User: What surface of the target does the binder cover?

Advisor: The target is thioredoxin from Clostridium, and the binder, a nanobody, covers a patch where helical residues meet loops, including an exposed tryptophan and a nearby aspartate. Structures and outcomes here all come from computation, and none has been tested experimentally.

User: These are the starting sequences, numbered sequentially along each chain rather than by an antibody scheme.

Target: MIKAISQENFNEEIKEGIVAVDFWATWCAPCKMLGTVLEEVASELEGKVKFAKVNVDENANITSEYKITNIPTVLIFKNSELVDEIHGFNTKVTITDLVNKYL

Nanobody: QVQLQESGGGLVQPGGSLRLSCAASGSISRLSSVGWYRQPPGKQREWVATILKLDITFYADSVKGRFAISRDNAKNTVYLQMNDLKPEDTAVYYCNAELGERESWGQGTQVTVSS

Each step is compared with the parent, the best design so far. What does p.Ser33Arg + p.Thr50Tyr do to the nanobody?

Advisor: Computed binding goes down. In the parent, Ser33 in CDR1 rests against target Asp57, and Thr50 in CDR2 against target Trp27. The variant has no reliable placement. Both replacements are much larger, so crowding is plausible, but their effects cannot be separated.

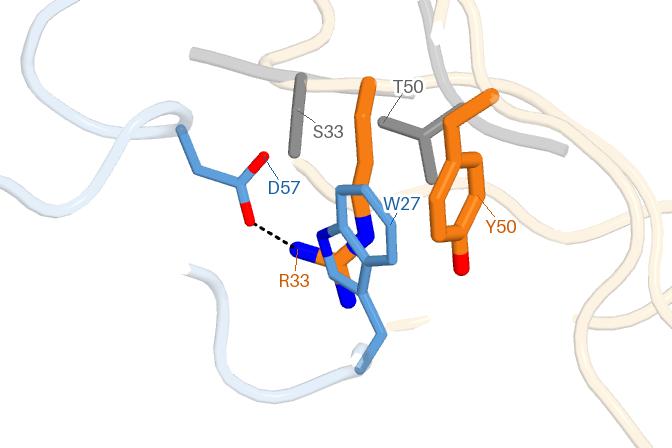
The p.Ser33Arg + p.Thr50Tyr sites near target Trp27 and Asp57, with old side chains gray, new ones orange and target residues blue. These views use one predicted model apiece and draw its polar contacts as dashes; the discussion ignores those that don't recur across predictions.

User: What about p.Leu54Gly?

Advisor: It ranks far worse. Leu54 in CDR2 lies against target Asn61, and with glycine the complex becomes uncertain. Removing the side chain probably sacrifices useful packing and may loosen the loop.

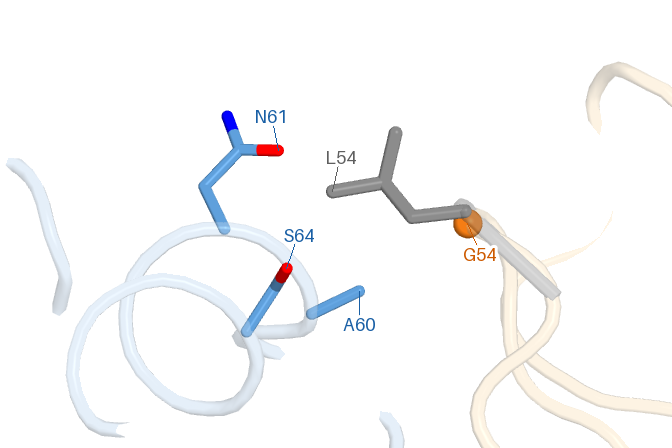
The p.Leu54Gly site beside target Ala60, Asn61 and Ser64.

User: How does p.Ser32Asn fare?

Advisor: It is predicted to be beneficial. Ser32 in CDR1 only grazes target Asp57, while asparagine brushes both Asp57 and Glu58. A longer polar side chain may suit this acidic edge, although such light contacts explain little. The parent now carries Asn32.

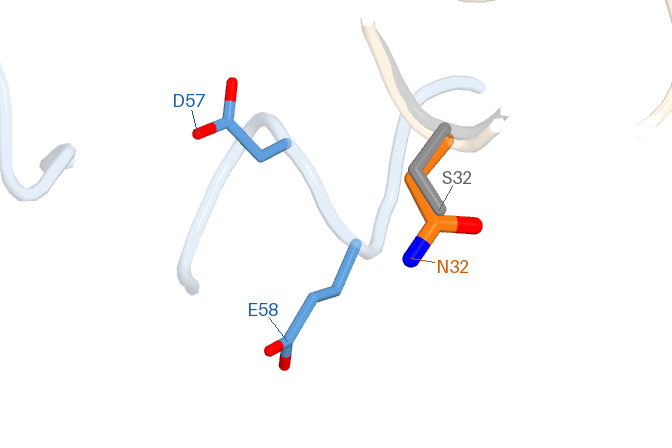
The p.Ser32Asn site with target Asp57 and Glu58.

User: And p.Glu103Gln?

Advisor: The predicted effect is neutral. Neither side chain at this CDR3 position keeps contact with the target, so the lost charge seems too remote to matter. The parent retains Glu103.

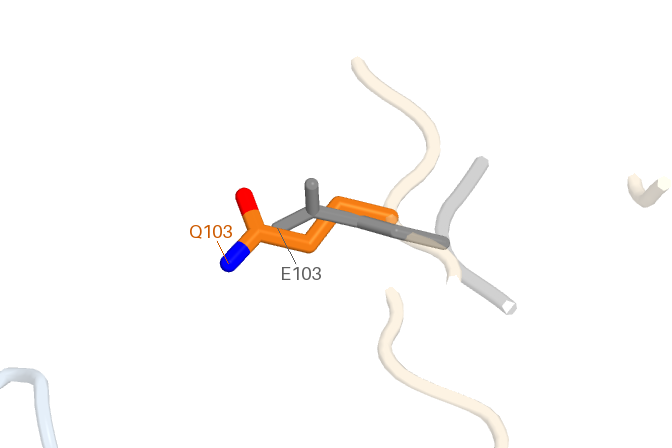
The p.Glu103Gln site, with no target residue near enough to draw.

User: What happens with p.Ser33Asn + p.Leu52Gln?

Advisor: The pair is expected to reduce affinity sharply. Ser33 sits against target Asp57, and Leu52 in CDR2 covers target Val56 and Asp57. The variant cannot be positioned with confidence. A polar amide may be a poor partner for Val56, though the larger residue at 33 could also be responsible.

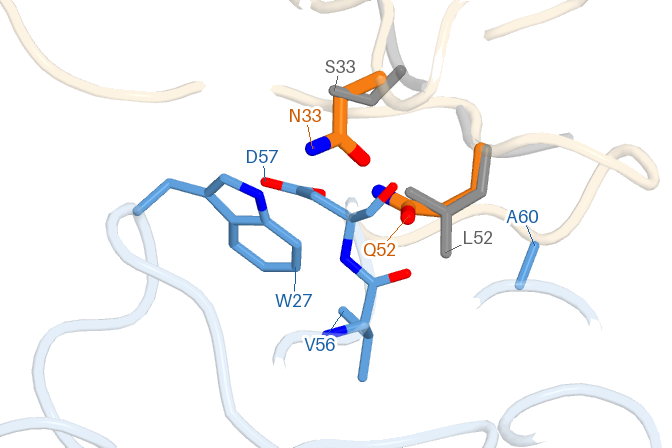
The p.Ser33Asn + p.Leu52Gln variant laid onto the parent's pose, near target Trp27, Val56, Asp57 and Ala60.

User: What does p.Asp55Gly + p.Glu98Arg do?

Advisor: Computed binding goes up by a large margin. Glu98 in CDR3 holds a negative charge close to target Asp57, which is also negative. Arg98 lightly touches target Thr26, Trp27 and Asp57, and the nanobody's Ser33 gains a hydrogen bond to Asp57. Position 55 in CDR2 has no lasting target contact either way. Relief of charge repulsion is a likely explanation, but Gly55 may contribute through the loop's shape. Both mutations join the parent.

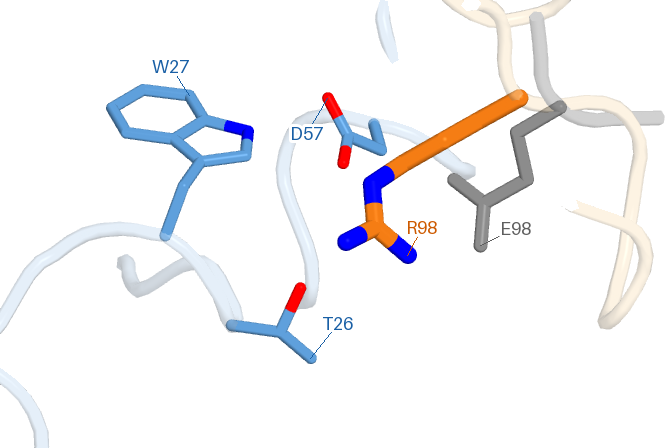
The p.Glu98Arg site with target Thr26, Trp27 and Asp57.

User: How about p.Leu52Lys + p.Phe58Tyr?

Advisor: This ranks far below the parent. Leu52 now contacts target Val56, Asp57 and Ala60, while Phe58 in CDR2 nestles among target Trp27, Val56 and the loop from Ile68 to Ile71. No dependable binding mode emerges for the variant. Lysine's charge or tyrosine's hydroxyl could be costly to bury in these largely nonpolar surroundings.

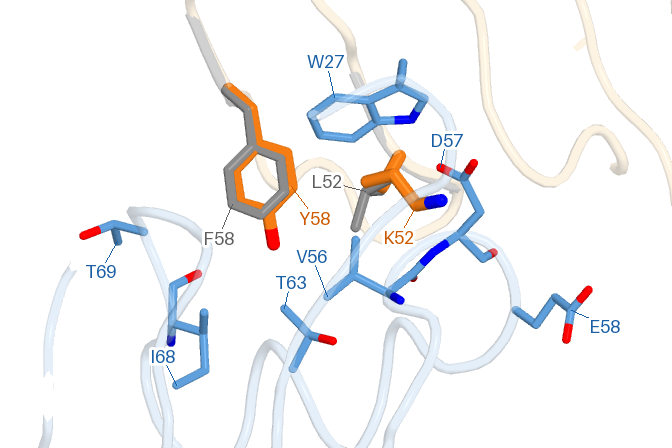
The p.Leu52Lys + p.Phe58Tyr variant laid onto the parent's pose, near target Trp27, Val56, Asp57 and the Ile68–Thr69 segment.

User: And p.Leu52Phe + p.Leu54Tyr?

Advisor: The combination is predicted to be strongly deleterious. Together the two leucines cover target Val56, Asp57, Ala60 and Asn61, whereas the variant's position is unresolved. Rigid rings may fit this helical surface less well than leucines do, but neither mutation can be singled out.

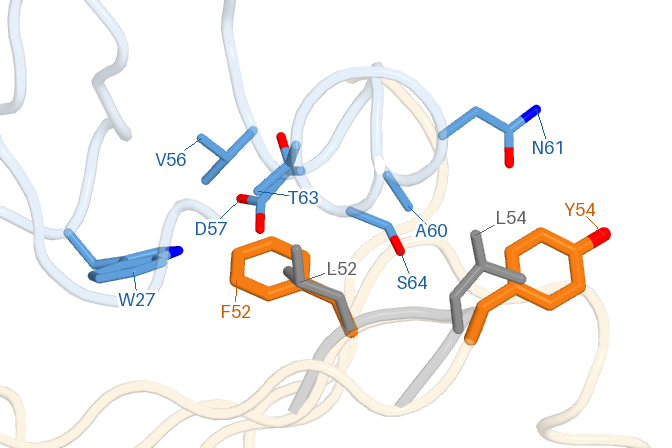
The p.Leu52Phe + p.Leu54Tyr variant laid onto the parent's pose, near target Val56, Asp57, Ala60 and Asn61.

User: What is the effect of p.Arg102Ala?

Advisor: Computed binding stays about level. This CDR3 position makes no persistent target contact as arginine or alanine, which fits its indifference to size and charge here. Arg102 stays.

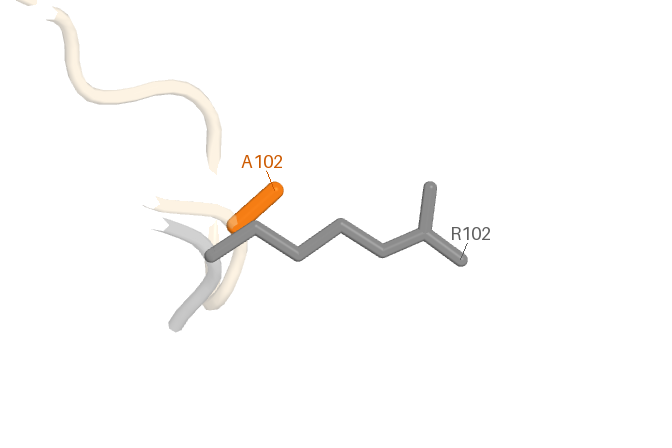
The p.Arg102Ala site, with no target residue within drawing range.

User: What follows from p.Thr57Val + p.Phe58Gln?

Advisor: A large drop in affinity is expected. The nanobody's Thr57 in CDR2 just skims target Thr69, while Phe58 fills the space between target Trp27, Val56 and the Ile68–Ile71 loop. The variant has no trustworthy pose. Losing the ring seems the likelier cause, given its broad contact, though this step does not isolate it.

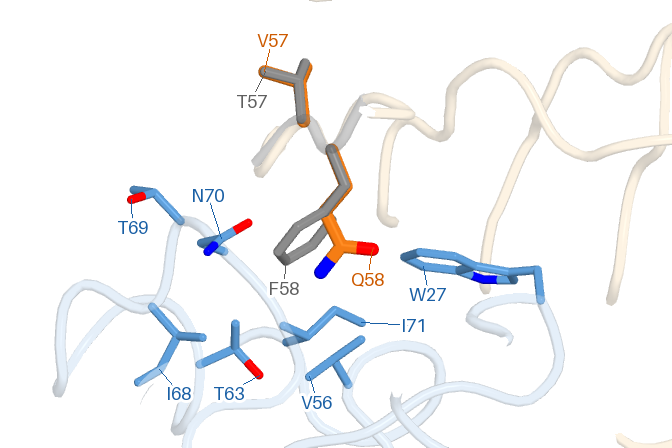
The p.Thr57Val + p.Phe58Gln variant laid onto the parent's pose, near target Trp27, Val56 and Ile68 through Ile71.

User: How does p.Thr50Asp compare?

Advisor: It ranks much worse. Thr50 leans on target Trp27, and with aspartate the arrangement of the two proteins is uncertain. The mutation removes a methyl group and probably puts a charge in a sheltered spot, where giving up its surrounding water is costly.

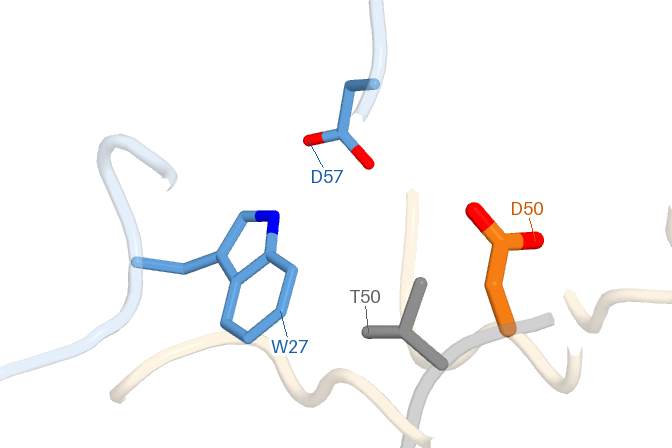
The p.Thr50Asp site with target Trp27 and Asp57.

User: And p.Thr50Glu + p.Ile56Tyr?

Advisor: Computed binding falls steeply. In the parent, Thr50 meets target Trp27, and Ile56 in CDR2 meets target Thr63 and Ser64. The variant's contacts cannot be assigned reliably. Glutamate may share aspartate's difficulty at 50, so the result says little about tyrosine at 56 alone.

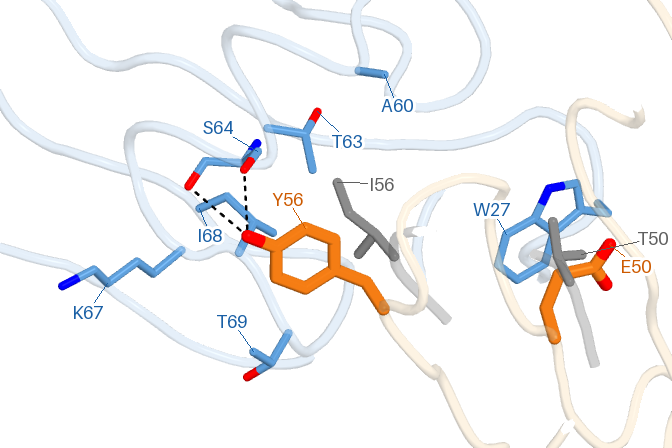
The p.Thr50Glu + p.Ile56Tyr sites near target Trp27, Thr63 and Ser64.

User: What does p.Leu52Val do?

Advisor: It is predicted to be deleterious. Leucine sits firmly against target Val56, Asp57 and Ala60, while valine only just reaches them. Both are hydrophobic, so the shorter side chain appears to leave the space underfilled.

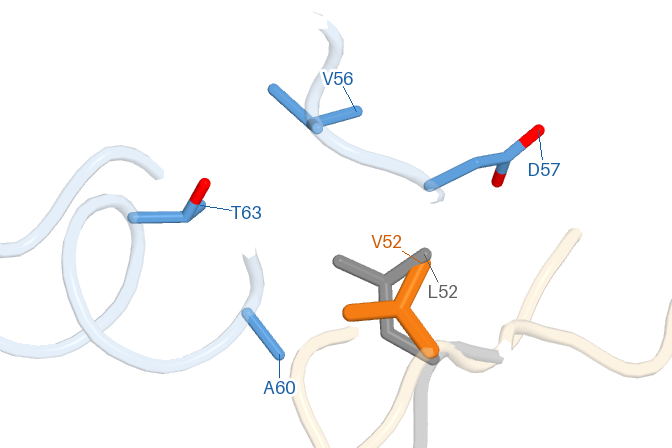
The p.Leu52Val site with target Val56, Asp57, Ala60 and Thr63.

User: And p.Leu52Trp?

Advisor: Tryptophan is expected to reduce affinity greatly. Leucine's fit against target Val56, Asp57 and Ala60 gives way to a poorly defined complex, perhaps because the double ring is too bulky. Taken with valine, this suggests a narrow size preference at 52.

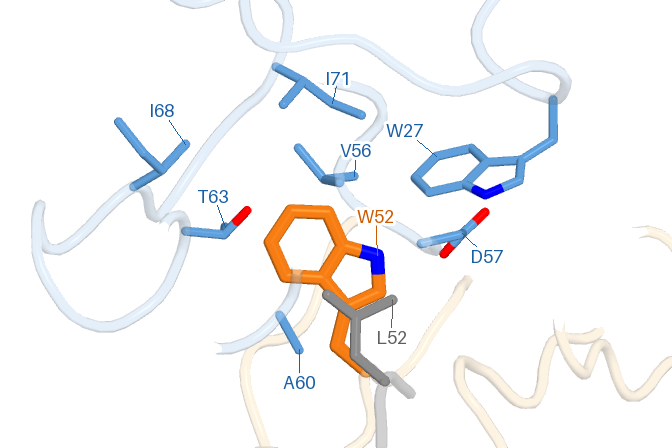
The p.Leu52Trp site among target Trp27, Val56, Asp57 and Ala60.

User: What about p.Ser33Gly + p.Leu54Phe?

Advisor: The variant ranks far worse. Glycine lacks the hydroxyl of Ser33, and the hydrogen bond to target Asp57 disappears along with any steady contact there. Phe54 still lies on target Ala60 and Asn61, as leucine does. The lost bond is the more visible explanation, but a cost from phenylalanine remains possible.

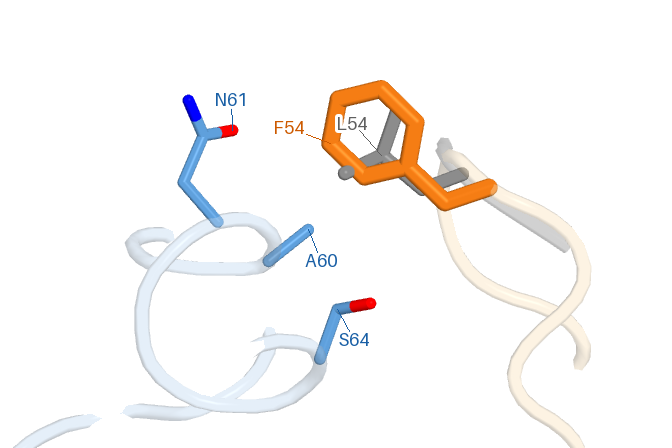
The p.Leu54Phe site beside target Ala60, Asn61 and Ser64.

User: How does p.Arg30Ser + p.Arg98Thr turn out?

Advisor: Computed binding goes down. Position 30 in CDR1 makes no regular target contact before or after. Thr98 loses arginine's light contacts with target Thr26, Trp27 and Asp57, and the Ser33 hydrogen bond to Asp57 goes too. This suggests that Arg98 offers more than the absence of a negative charge, though the change at 30 could play a part.

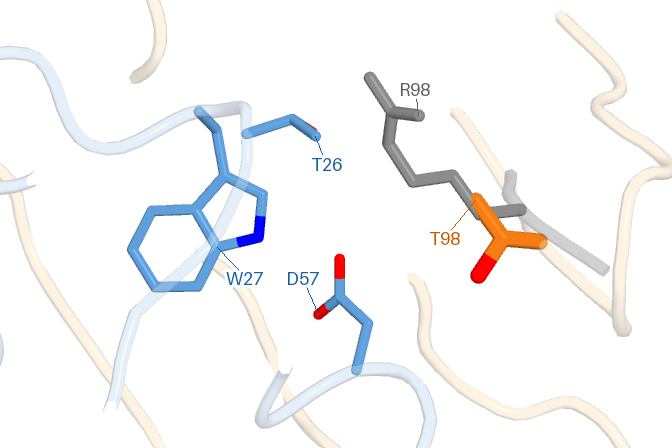
The p.Arg98Thr site with target Thr26, Trp27 and Asp57.

User: And p.Asn32Thr?

Advisor: It is predicted to be strongly deleterious. In this parent Asn32 only brushes target Asp57, and threonine does the same, so the contacts do not account for the result.

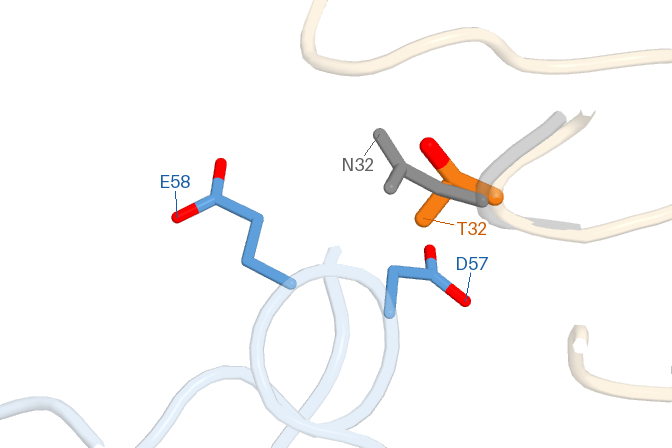
The p.Asn32Thr site with target Asp57 and Glu58.

User: Which design is best overall?

Advisor: The one carrying p.Ser32Asn + p.Asp55Gly + p.Glu98Arg. It ranks far better than the start, and its predicted interface is moderately confident.

Sequence: QVQLQESGGGLVQPGGSLRLSCAASGSISRLNSVGWYRQPPGKQREWVATILKLGITFYADSVKGRFAISRDNAKNTVYLQMNDLKPEDTAVYYCNARLGERESWGQGTQVTVSS

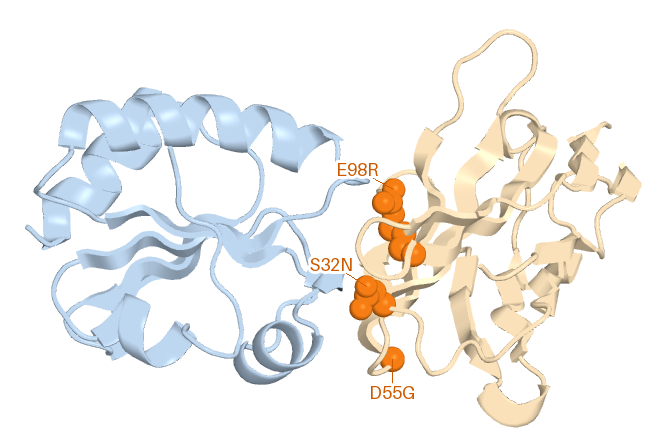
The whole final complex, with the target pale blue, the nanobody pale orange and side chains that differ from the start as orange spheres.

User: So what does this target want from a binder?

Advisor: The predictions favor a closely fitted, mostly nonpolar CDR2. Phe58 spans target Trp27, Val56 and the Ile68–Ile71 loop, while Leu52, Leu54 and Ile56 follow the target's helical surface from Val56 to Ser64. A small, uncharged Thr50 meets target Trp27 alongside framework Tyr37 and Trp47, and framework Lys64 forms a hydrogen bond to target Asn70.

Around target Asp57, they favor polar and positive partners: Ser33 for its hydrogen bond, asparagine at 32, and arginine at 98, which arrives together with Gly55.

They disfavor shrinking or enlarging Leu52, removing the side chain at 54, and placing aspartate at 50 or threonine at 32. Paired mutations also suggest avoiding a negative charge near target Asp57 and replacements for Ser33 or Phe58.